The target is a 50S ribosomal protein L7Ae-like protein from Bacillota: MFLECKERILVGEPDLKTKKKKVIGLKQTLRAIQQNKSCVVYLANDVDEHIIRRLKMACHGKDVKIVITQVGRKELGQICRIDVSAAVVALVQE

The starting binder is a 113-residue nanobody: DVQLVESGGGLVQPGGSLRLSCAASESISRVLVMAWYRQGPGEQRELVAVIFRDGSAQYADSVKGRFTISRDNAKNMVYLLMSNLRPEDTAVYYCNRYGGGPWGQGTQVTVSS

Computed backbone of the complex, before any changes:
Amino acid sequence: MFLECKERILVGEPDLKTKKKKVIGLKQTLRAIQQNKSCVVYLANDVDEHIIRRLKMACHGKDVKIVITQVGRKELGQICRIDVSAAVVALVQE
Amino acid sequence: DVQLVESGGGLVQPGGSLRLSCAASESISRVLVMAWYRQGPGEQRELVAVIFRDGSAQYADSVKGRFTISRDNAKNMVYLLMSNLRPEDTAVYYCNRYGGGPWGQGTQVTVSS
Repeated sequence: MFLECKERILVGEPDLKTKKKKVIGLKQTLRAIQQNKSCVVYLANDVDEHIIRRLKMACHGKDVKIVITQVGRKELGQICRIDVSAAVVALVQE
Repeated sequence: DVQLVESGGGLVQPGGSLRLSCAASESISRVLVMAWYRQGPGEQRELVAVIFRDGSAQYADSVKGRFTISRDNAKNMVYLLMSNLRPEDTAVYYCNRYGGGPWGQGTQVTVSS
């Protein structure tokens, strides 16, 4: 049972070519998690650890997958087609 | 650029054990995820194991239960303890941060009867 922790952190490639909406940044991601709208959160591989701690707390008791990507915040922003770096990108349900 | 020096490879018989070491030229204490990769003859480099800054680890299915990754942030070292080696584990082994960067020369592991 405890081996099935819902907020387990994984490594993996960002799957951002889906049709799901994205929110960019920690504040919008936390809001989406609180509203039970986020199922996957992607993190840049150079994300600050305090951001990870905040996400773990917000995901406690929720079915949200946290994935550390192989790319840094500059490249993650480029994948999201924004002019700025992105440390946190969440996929959300509409 | 961070330089990475892998060592500890060699020729071993099936069922044998090896301990690989990776020395980084700069601090790894702030690197969230360190990794070991391997590349067999004619193959693409594949992820073998990762270790998070907090010491938690994840492994490829092919090595689960046989390999153990560890890190010593104070010494800027990453290790891979390999047990019960098989011919399929023959490869050049590389360490890096997850997501890559400049690669070291790697260390050759050859498992042959």

The site on the target combines strand residues I9, L10, V11 and I68, helical residues E49, I52 and K56, and loop residues G12, N45, V47, T69 and Q70. Numbering is sequential along each chain and follows no antibody scheme. All structures and outcomes described here are computed predictions, untested by experiment. Each mutant is built on and compared with the baseline, the best design up to that point.

## L32I+F52M

In the starting binder, L32 of CDR1 touches target I52 and I68, while F52 of CDR2 lies against target I9, V11 and I68. The mutant scores above the start and becomes the baseline. I32 keeps only target I52, and M52 meets target I9, L10 and I68. Flexible methionine may fit the strand surface better than a rigid ring, although neither edit can be credited alone.

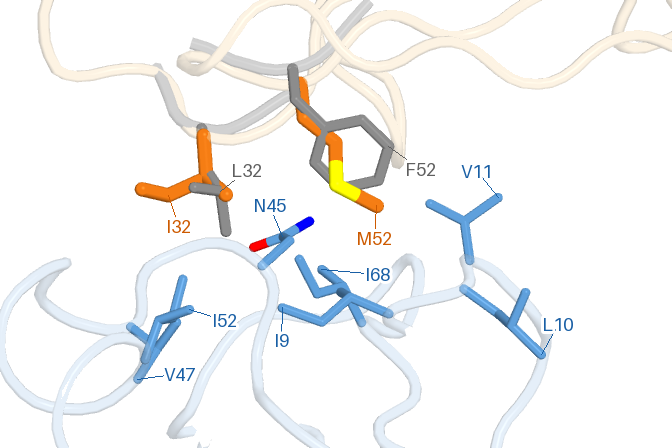
L32I+F52M, with old side chains in gray, new ones in orange and target residues, including I9, L10, I52 and I68, in blue. Dashes in these pictures mark polar contacts in a single prediction; the discussion ignores those that don't recur across predictions.

## Q58W

Binder Q58, in CDR2, hydrogen-bonds to the backbone of target I9 and V11 and rests on L10. Tryptophan brings a predicted loss. It touches only target V11, the binder shifts, and its I32, V33 and M52 lose contacts. The glutamine amide probably helps align the binder along the strand.

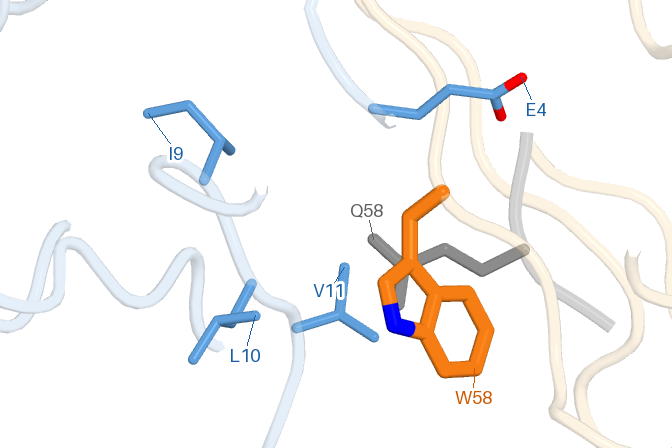
Q58W beside target I9, L10 and V11.

## Y98W

In CDR3, Y98 contacts target V11, T69 and Q70, hydrogen-bonds to the G12 backbone, and bonds through its own backbone to N45. The mutant scores far below the baseline. W98 adds contacts, including hydrogen bonds to the backbone of target I68 and T69, but loses the bond to G12. That particular bond may matter more than added surface.

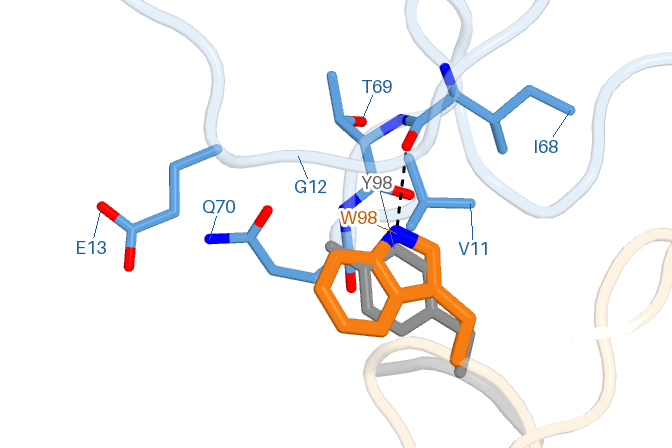
Y98W among target V11, G12, I68, T69 and Q70.

## I32P+Q58R

These edits replace I32, which touches target I52, and Q58, which bonds to the target strand. The result is a predicted loss. P32 meets target V47 instead, and R58 keeps only the bond to target I9. Binder R53 also comes near the target's own R53. Poorer strand anchoring, altered CDR1 packing or charge repulsion could each contribute.

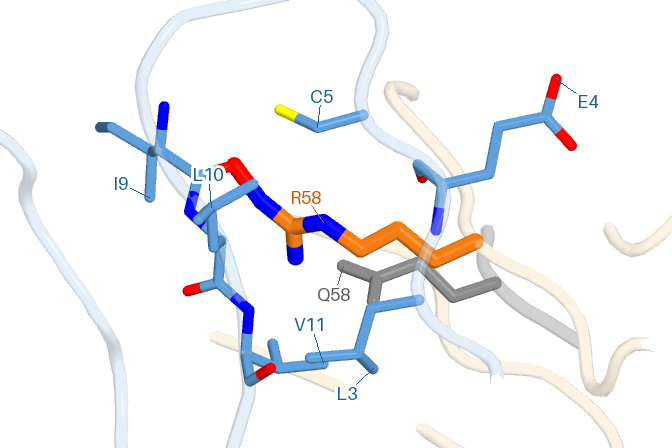
Q58R near target E4, I9, L10 and V11.

## M52F+Y98F

Binder M52, against target I9, L10 and I68, reverts to phenylalanine, while Y98 gives up the hydroxyl that bonds to target G12. A large predicted loss follows. The binder shifts, placing F52 on target K56 and I68, and F98 on N45 and I68. The missing hydroxyl is a plausible cause, but its effect is not isolated.

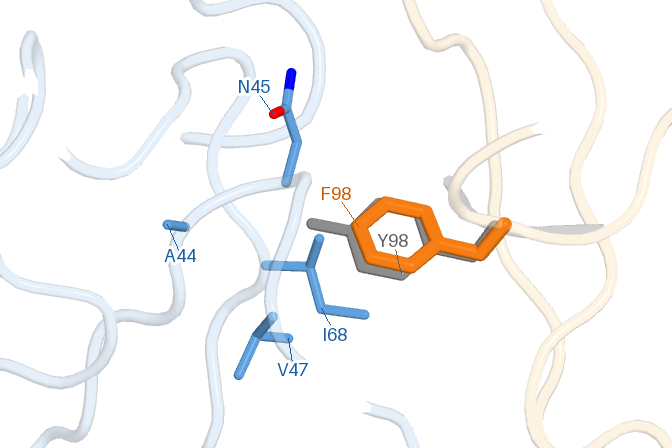
Y98F near target N45 and I68, with the old binder overlaid on the new pose.

## R53T

Binder R53, in CDR2, forms a salt bridge with target E49. Threonine gives a predicted gain and is carried forward. T53 hydrogen-bonds to the same glutamate, so a positive charge appears unnecessary. A shorter side chain may cost less to hold in place.

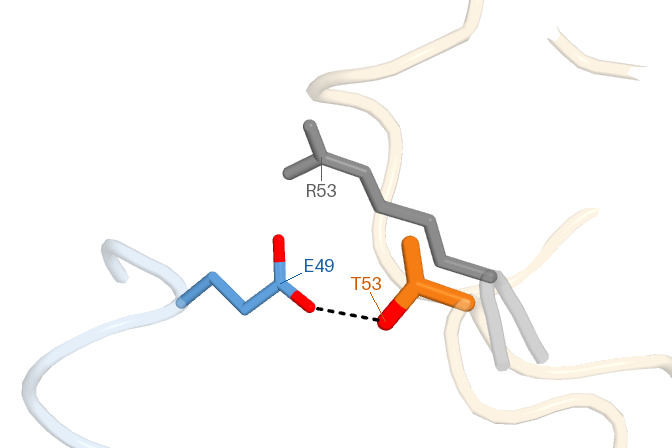
R53T beside target E49.

## G99R

G99 in CDR3 only grazes target N45 and Q70. With arginine here, the design scores far below the new baseline. No reliable binding arrangement emerges, so contacts cannot explain the result. The loop may need glycine's small size or backbone freedom.

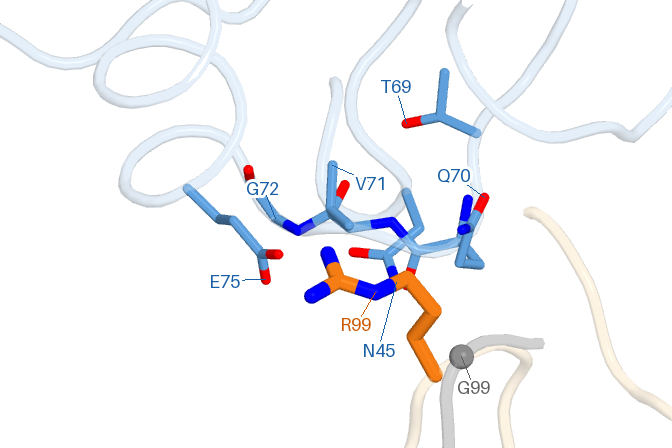
G99R overlaid on the earlier pose, near target N45, Q70 and E75.

## Y98L

Leucine replaces the binder tyrosine that spans target V11, G12, N45, T69 and Q70. The predicted loss is large. The binder docks differently, with L98 against target N45 and I68, suggesting that hydrophobicity alone cannot hold CDR3 in place.

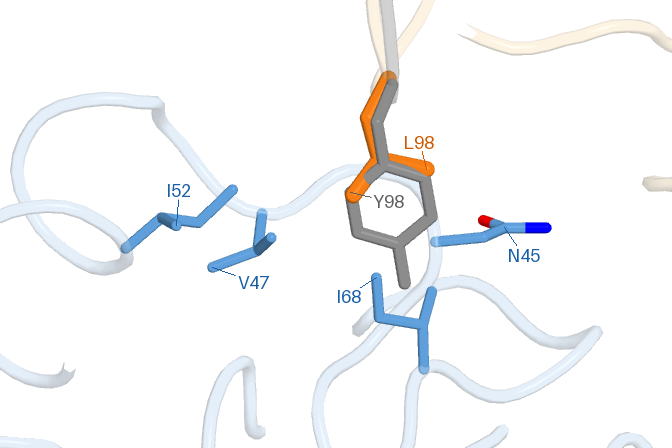
Y98L near target N45, V47 and I68, with the old binder overlaid on the new pose.

## V33F+Y98W

Binder V33, in CDR1, sits against target V11 and I68, and Y98 shares V11 while bonding to G12. Enlarging both puts the mutant far below the baseline. The binder cannot be placed with confidence. Y98W is already damaging alone, and F33 may add crowding around target V11.

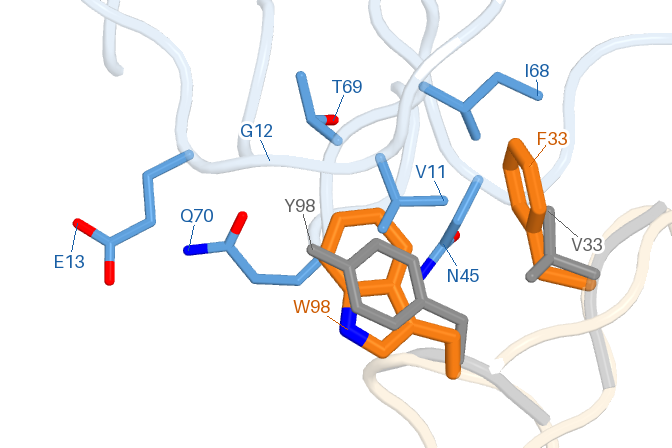
V33F+Y98W overlaid on the earlier pose, around target V11, G12 and I68.

## R97Y+G99N

Both CDR3 residues lightly brush target N45, and G99 also skims Q70. Together the edits produce a large predicted loss. The complex has no dependable predicted geometry. Removing glycine may be enough to explain this, leaving the effect of R97Y unknown.

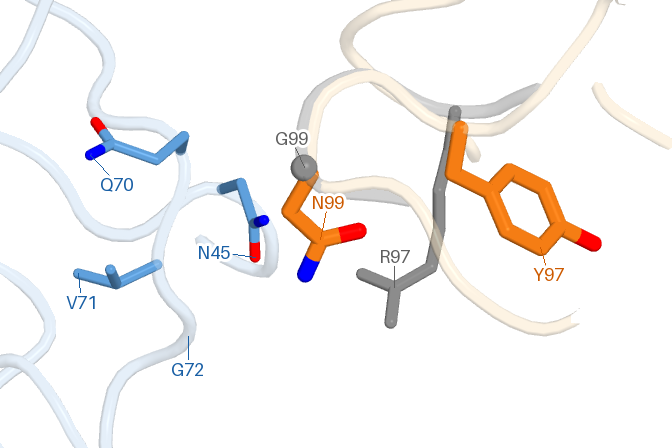
R97Y+G99N overlaid on the earlier pose, near target N45 and Q70.

## I32W+G99T

In the current baseline, I32 contacts target E49 and I52, while G99 hardly reaches N45 and Q70. This mutant scores far below it. Its placement on the target is uncertain, and either the bulky tryptophan or the loss of glycine could be responsible.

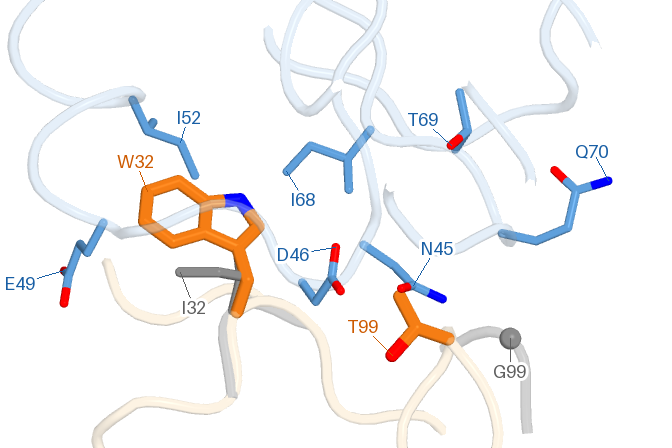
I32W+G99T overlaid on the earlier pose, with target N45, E49, I52 and Q70.

## D54W

Binder D54, in CDR2, makes a salt bridge with target K56. The mutant scores above the baseline and replaces it. W54 lies against target I9 and I52, while the salt bridge and binder T53's hydrogen bond to target E49 disappear. Covering these hydrophobic side chains probably outweighs the lost polar interactions.

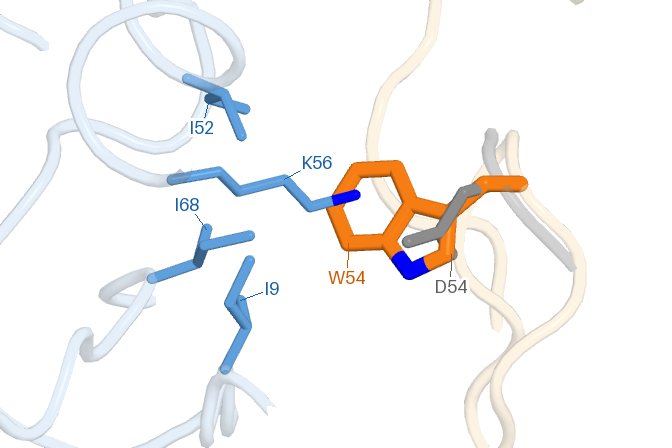
D54W among target I9, I52, K56 and I68.

## Y98V

Valine replaces binder Y98, which still contacts target V11, T69 and Q70 and bonds to G12 and N45. A large predicted loss results. V98 retains only the backbone bond to target N45 and contact with Q70. It seems too short to reach V11, and it has no hydroxyl to offer G12.

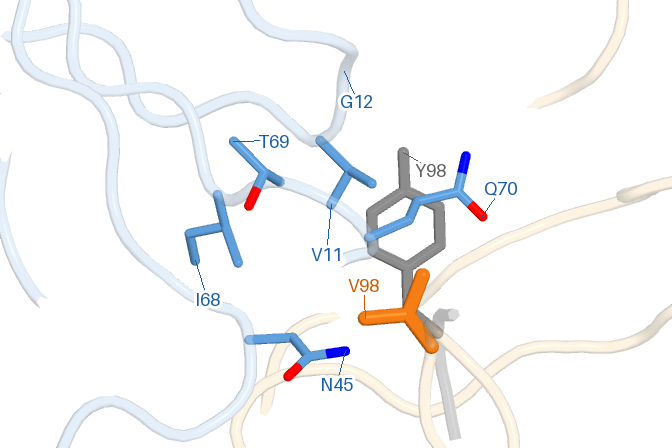
Y98V with target V11, G12, N45 and Q70.

## T53I

Binder T53 now makes only marginal contact with target E49. Isoleucine scores about level with the baseline, so threonine stays. I53 rests against E49 without evident benefit, suggesting that this position needs no hydroxyl once W54 is present.

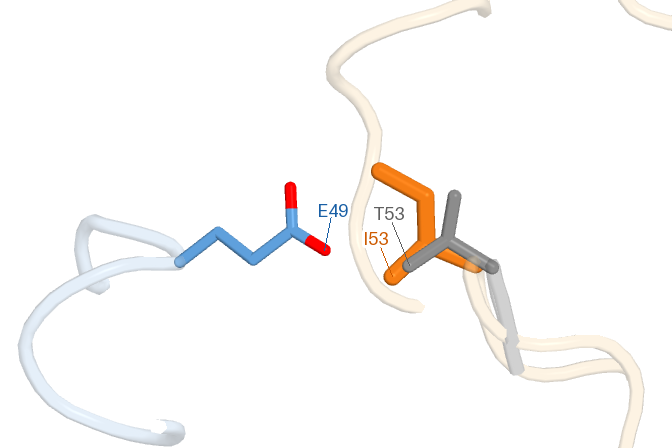
T53I beside target E49.

## G99T

Binder G99, at the fringe of target N45 and Q70, now becomes threonine with no accompanying edit. The design falls far below the baseline. T99 makes the same faint contacts, which leaves the loss unexplained. Glycine may permit a backbone conformation that positions the neighboring Y98.

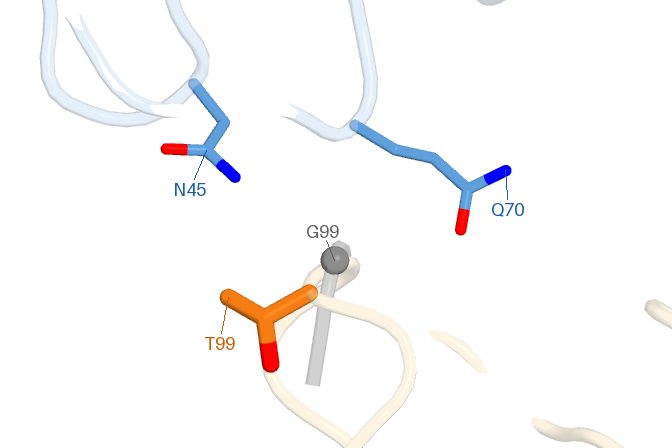
G99T near target N45 and Q70.

## Y98M

Methionine replaces the binder's Y98 ring, which lies on target V11, T69 and Q70. The predicted loss is large. M98 touches target V11, I68 and Q70 but hydrogen-bonds to neither G12 nor N45. Nonpolar packing apparently cannot replace tyrosine's combination of shape and hydrogen bonding.

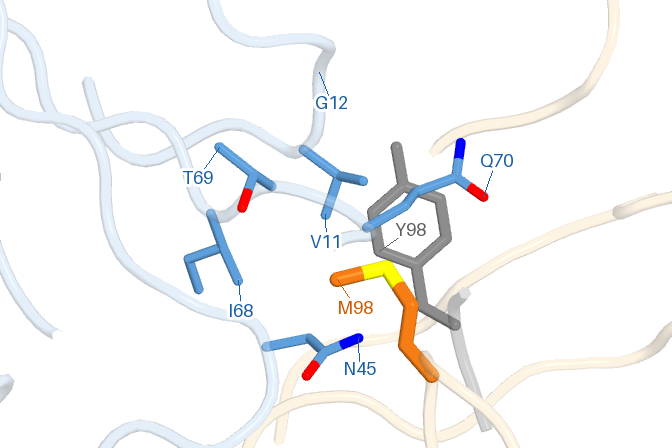
Y98M among target V11, G12, N45, I68 and Q70.

## The best design and what the target favors

The best design carries L32I+F52M+R53T+D54W: DVQLVESGGGLVQPGGSLRLSCAASESISRVIVMAWYRQGPGEQRELVAVIMTWGSAQYADSVKGRFTISRDNAKNMVYLLMSNLRPEDTAVYYCNRYGGGPWGQGTQVTVSS

It scores far above the start, and its predicted interface is moderately confident.

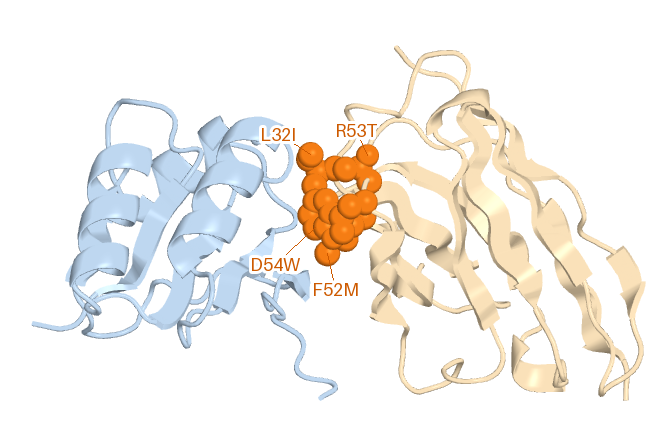
The final complex, with the target in pale blue, the binder in pale orange and the edited side chains as orange spheres.

The predictions favor a binder that covers the target's hydrophobic patch of I9, L10, V11, I52 and I68 with nonpolar side chains. Here these are binder I32, V33, V50, M52 and W54, although only the benefit of W54 is isolated and V50 is never varied. The salt bridges to target E49 and K56 appear dispensable, and binder position 53 accepts threonine or isoleucine.

Around this patch, the predictions favor hydrogen bonds to the target backbone: glutamine at binder position 58 for the strand at V11, and tyrosine at 98 for G12, followed by glycine at 99. They argue against tryptophan at 58, against exchanging Y98 for a larger ring or an aliphatic side chain, and against adding a side chain at 99.